User: Which surface of the target, dUTP diphosphatase, does this 70-residue minibinder cover?

Target: MRIGFKALHPDAVMPKYANDQAAGADLVANIKLTLNNERFTEFTLDPGERKLIKTGVALEMPPGIWAEVRGRSGLAYNQGIAILGGTIDSDYRGDIGVIMLNTGDEPFVVKHGERIAQLVVETYVRGHFVEKAELRETARGEGGFGSTGMAA

Starting binder: MSEEERGVLDYLGEQYGDKEIADLVRLIFSRFPNSAANYISKLLYRGNLSKAEMIAGLRQVYREIEEAER

The two are predicted to dock like this:
Amino acid sequence: MRIGFKALHPDAVMPKYANDQAAGADLVANIKLTLNNERFTEFTLDPGERKLIKTGVALEMPPGIWAEVRGRSGLAYNQGIAILGGTIDSDYRGDIGVIMLNTGDEPFVVKHGERIAQLVVETYVRGHFVEKAELRETARGEGGFGSTGMAA
Amino acid sequence: MSEEERGVLDYLGEQYGDKEIADLVRLIFSRFPNSAANYISKLLYRGNLSKAEMIAGLRQVYREIEEAER
């Protein structure tokens, strides 16, 4: 499948798969400002903070395809970084942003050029919701969250 | 608006997503076009601030430039 890519800044990094088995393509932080001849290339996320981190990546996906911004397991486990939102519709042409939340106990520094998330390209089924007074019964029924017991 | 103002608005707007921060930046650049970049860069150099600290910092930048240009 071909997906169009446009670098919105000269140093934006095209999403790349780490290997042929990877489900997600790397998203790289693009967070640099030059002001008064000083360069500002990082954000700090204190515990409990969330910030939008841009990537400089714009995409052209065919209809019926969407992309999801997913966290990297290392950042999640080791630094407590969660990714919020992340639905990228096929008609979005803007800068892809990564909403990062620090659930950990220590400040986390996001640096320009670091891999901060991954992009998972997916197909979708558009549902047609039909209201019903009764739903067909199932063995699970209204159960969830591990509601089916296990016989020892 | 200048490229500097645009850059600061993009950088801080993306980081904080806050209307008051954006309004303060626009006010500082509008009132003090020759000094805004210098004072704001010093604020940014001190580190990444919370939303409340950034608002307070920008208000202080406004006061400092105003005093210096009296």

Model: It covers a patch made mostly of strands, including the target's hydrophobic L33, L35, F40 and F43, along with N36 in a loop and the charged K54. The binder meets it mainly through helices 1 and 3. All structures and outcomes here are computed, and none has been checked by experiment.

User: The first round tries N38K on the starting binder. How does it do?

Model: N38K is superior by the score and becomes the incumbent, the design that subsequent mutations build on. In helix 3, the asparagine hydrogen-bonds to target N36, whereas the lysine only grazes it. These contacts do not explain the gain.

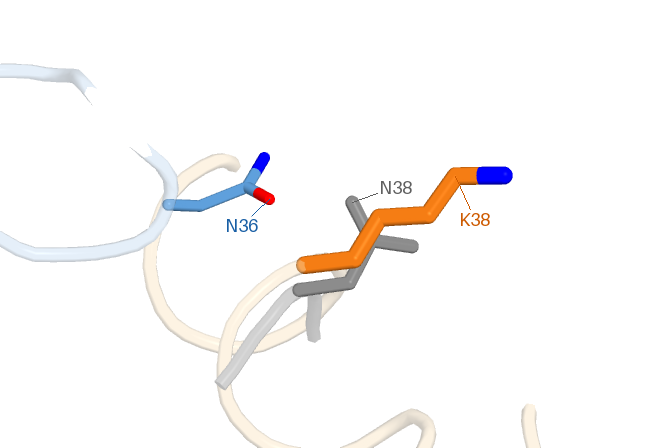
Binder N38K beside target N36, with the old side chain gray, the new one orange and the target blue. Only one of the repeated predictions is pictured each time, with dashes for its possible hydrogen bonds; some don't hold up in repeat predictions, and the text doesn't count them.

User: What about Y11K, in helix 1?

Model: It is predicted to weaken binding, so tyrosine stays. Y11 rests against target L33, F40 and F43 and hydrogen-bonds to the backbone of E42. Lysine keeps the L33 contact and that bond but loses both phenylalanines, suggesting that the aromatic packing matters.

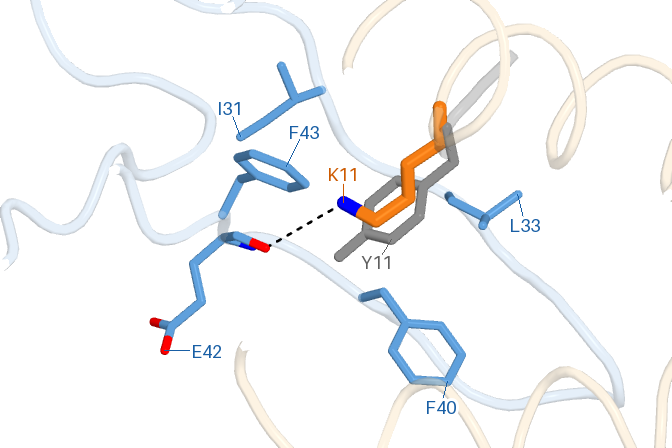
Binder Y11K with target L33, F40, E42 and F43.

User: And Y11E?

Model: That variant is far inferior by the score and is dropped. It cannot be placed reliably on the target, so its contacts are unknown. A short, charged side chain probably suits the tyrosine's hydrophobic site poorly.

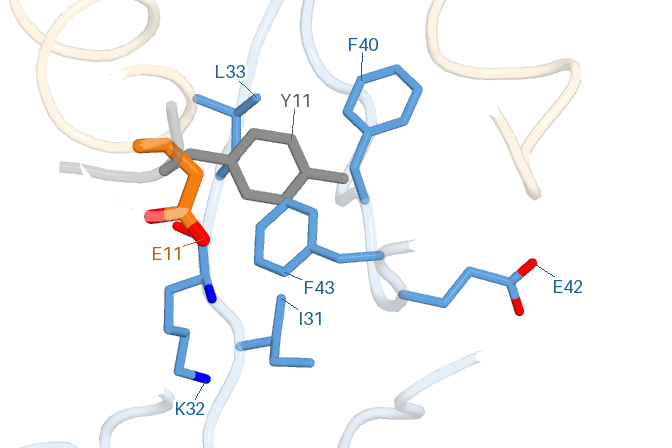
Binder Y11E with target L33, F40, E42 and F43.

User: How does D10E compare?

Model: It is about level with the incumbent and is not kept. In helix 1, aspartate brushes target K54 and glutamate brushes target H9, so neither seems to contribute much here.

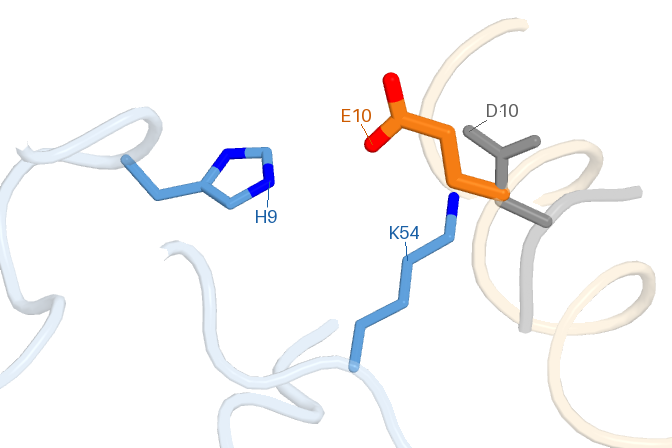
Binder D10E with target H9 and K54.

User: What happens with E14M?

Model: Binding is predicted to strengthen, and M14 joins the incumbent. The helix 1 glutamate lies against target F43 and K54, with a backbone-to-backbone hydrogen bond to L52. Methionine gives up that bond but packs among target I31, F43, L52, I53 and K54, probably a better match for this largely nonpolar site.

Elsewhere, binder V8 reaches target L33 and binder D10 forms a salt bridge with target K54, while binder Q15 and N48 lose their packing against target K51 and T44, respectively.

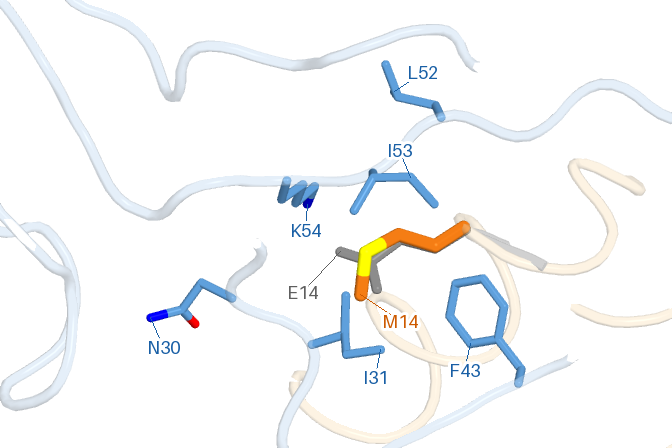
Binder E14M with target I31, F43, L52, I53 and K54.

User: What if the charge at binder position 38 is reversed, with K38E?

Model: Predicted binding is essentially unchanged, and lysine remains. Glutamate makes fuller contact with target N36 to no evident benefit, so the sign of the charge seems unimportant.

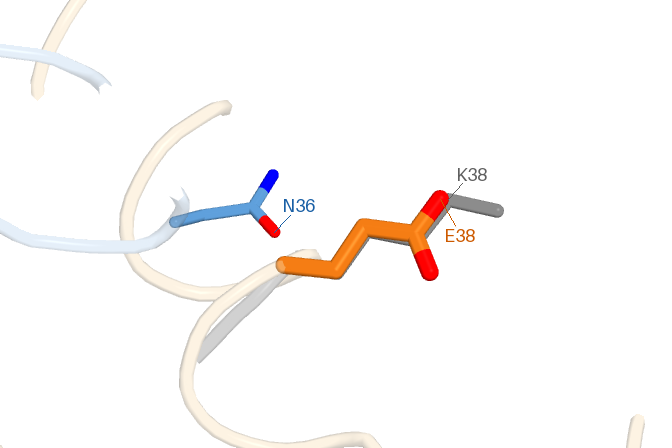
Binder K38E beside target N36.

User: How does the round with Y45R go?

Model: The mutation is superior by the score and is carried forward. From helix 3, tyrosine only skims target E38 and F40. Arginine settles against E38 and forms a salt bridge, a charge pairing that plausibly explains the gain. Binder E4 also picks up a hydrogen bond to the backbone of target N36.

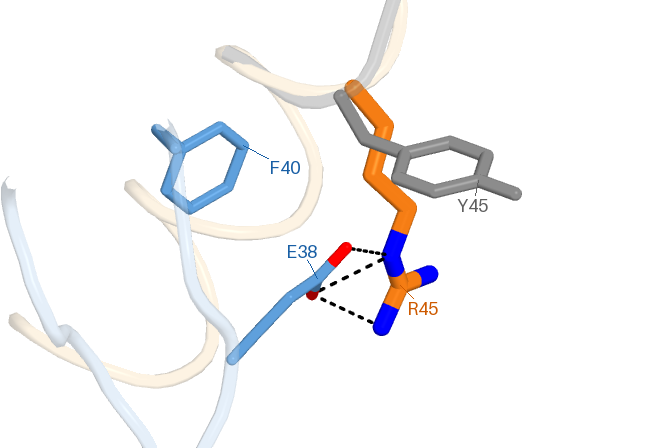
Binder Y45R with target E38 and F40.

User: What does M14W do?

Model: It is predicted to weaken binding greatly, so methionine stays. Tryptophan keeps target L52, I53 and K54 but trades I31 and F43 for D95 and G97. Binder Y11 also loses target F43 and picks up I31. The bulky ring appears to fit differently and disturb its neighbor.

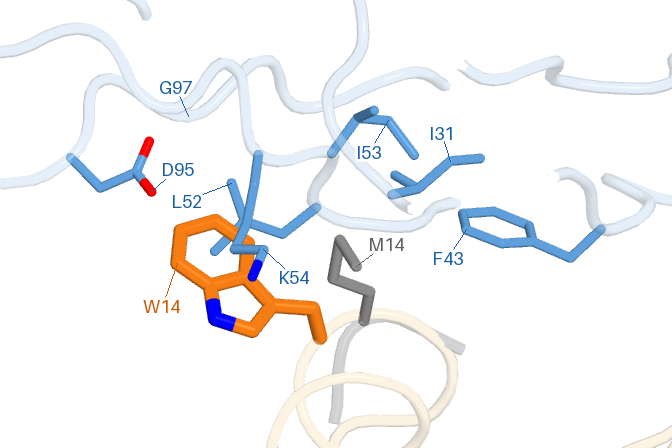
Binder M14W with target I31, F43, L52, I53, K54, D95 and G97.

User: And S41E, in helix 3?

Model: The two are roughly tied by the score, and serine is retained. Both residues touch target L35 and F40, and glutamate adds N36 and E38. However, it brings its negative charge near target E38, and binder R45 stops packing there. Gains and costs may cancel.

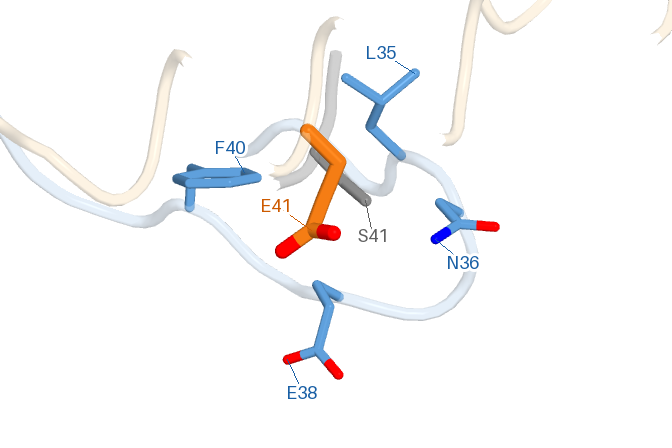
Binder S41E with target L35, N36, E38 and F40.

User: How does M14F fare?

Model: By the score it is far inferior, and the incumbent stands. Of methionine's target partners, phenylalanine keeps only L52 and K54. Binder Y11 again exchanges target F43 for I31. Hydrophobicity alone seems insufficient, as a rigid ring may not fit where a flexible chain does.

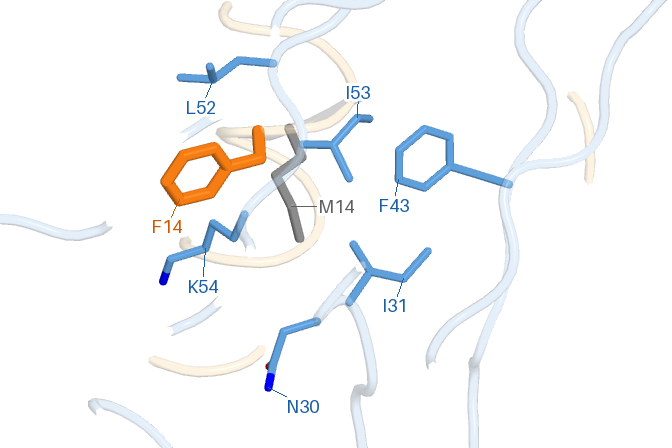
Binder M14F with target I31, F43, L52, I53 and K54.

User: What comes of Y11A?

Model: Binding is predicted to weaken sharply, and the mutation is discarded. Alanine still touches target L33 but loses F40, F43 and the hydrogen bond to E42's backbone. A methyl group is presumably too small to cover the tyrosine's site.

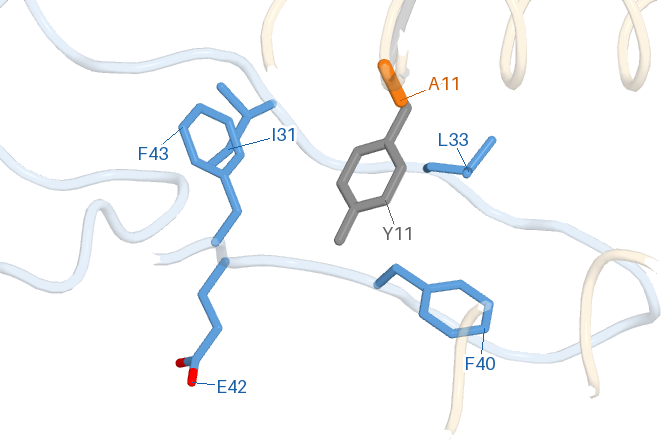
Binder Y11A with target L33, F40, E42 and F43.

User: What about Q15E, in helix 1?

Model: It is inferior by the score, so glutamine stays. Glutamate preserves the contact with target F43 and adds packing and a salt bridge with K51, while binder S41 gains a hydrogen bond to target N36. But binder E4 loses its bond to that residue's backbone, and binder R45 its packing against target E38. Those losses may outweigh the new bridge.

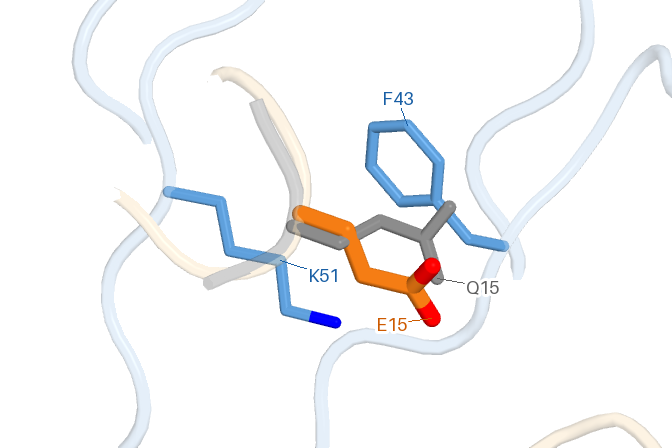
Binder Q15E with target F43 and K51.

User: How does A37G compare?

Model: Predicted binding hardly moves, and alanine is kept. In helix 3, alanine sits against target L35 and N36, which glycine scarcely reaches. Contacts gained elsewhere, including a backbone hydrogen bond between binder M14 and target L52, may compensate.

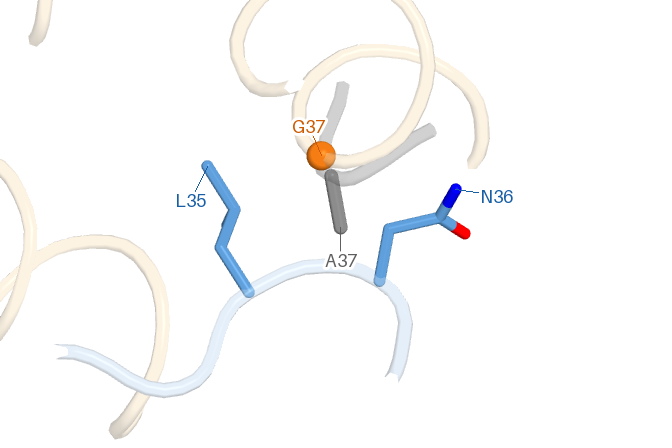
Binder A37G with target L35 and N36.

User: What is the outcome for M14Q?

Model: It is predicted to weaken binding and is set aside. Glutamine touches target F43 and K54 and hydrogen-bonds to the latter's backbone, but gives up I31, L52 and I53. Binder Y11 loses target F43 too. Since glutamine is close to methionine in size, its polarity is the likely problem.

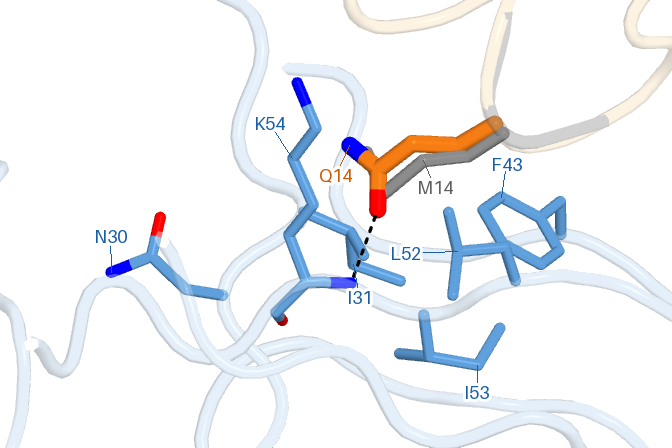
Binder M14Q with target I31, F43, L52, I53 and K54.

User: And Q15K?

Model: This variant is inferior by the score, leaving the incumbent in place. Lysine keeps target F43 and adds a backbone-mediated hydrogen bond with K51. As with Q15E, binder S41 gains a bond to target N36 while binder E4 loses one. Either charge may unsettle the interface, though the contacts give no clear cause.

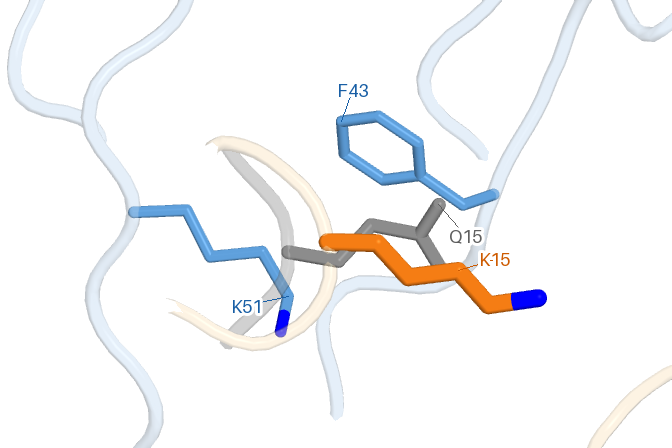
Binder Q15K with target F43 and K51.

User: What does L44W do in helix 3?

Model: It is predicted to weaken binding substantially, so leucine remains. Leucine rests on target F40, and tryptophan reaches L35 as well. Yet binder S41 no longer packs against target F40, nor binder R45 against target E38, which suggests that the large ring crowds its neighbors.

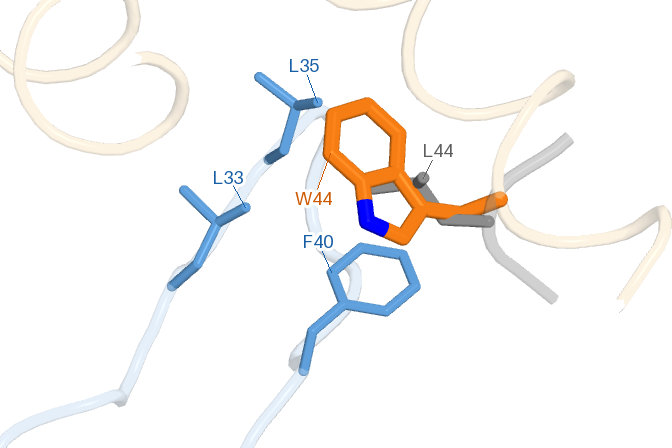
Binder L44W with target L33, L35 and F40.

User: Which design is best overall?

Model: The incumbent carrying N38K, E14M and Y45R. It is far superior to the start by the score, and its interface is predicted with confidence.

Its sequence: MSEEERGVLDYLGMQYGDKEIADLVRLIFSRFPNSAAKYISKLLRRGNLSKAEMIAGLRQVYREIEEAER

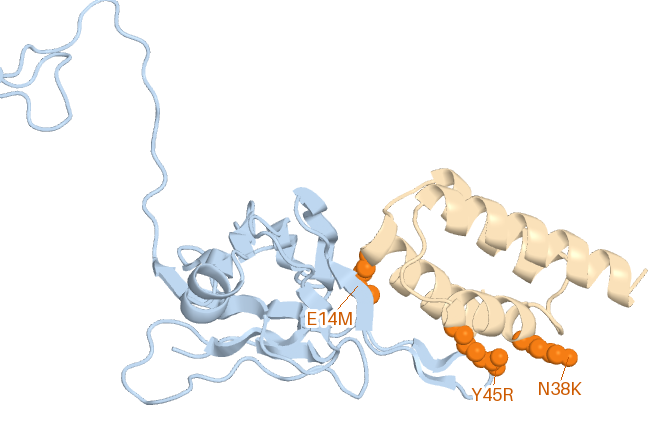
The final complex, with the target pale blue, the binder pale orange and the side chains changed by N38K, E14M and Y45R as orange spheres.

User: So what does this target want from a binder?

Model: The predictions favor a closely fitted hydrophobic center. On binder helix 1, that means tyrosine at 11 to cover target L33, F40 and F43 and bond to E42's backbone, and a flexible, nonpolar methionine at 14 to reach target I31, F43 and L52 through K54. On helix 3, they favor a moderately sized leucine at 44 against target F40 and a positive arginine at 45 paired with target E38.

Binder positions 37, 38 and 41 look more tolerant, although lysine outranks asparagine at 38. The predictions argue against small or charged residues at binder position 11, aromatic or polar ones at 14, either charge in place of glutamine at 15, and tryptophan's bulk at 44. They also favor judging each new contact by what the rest of the interface loses.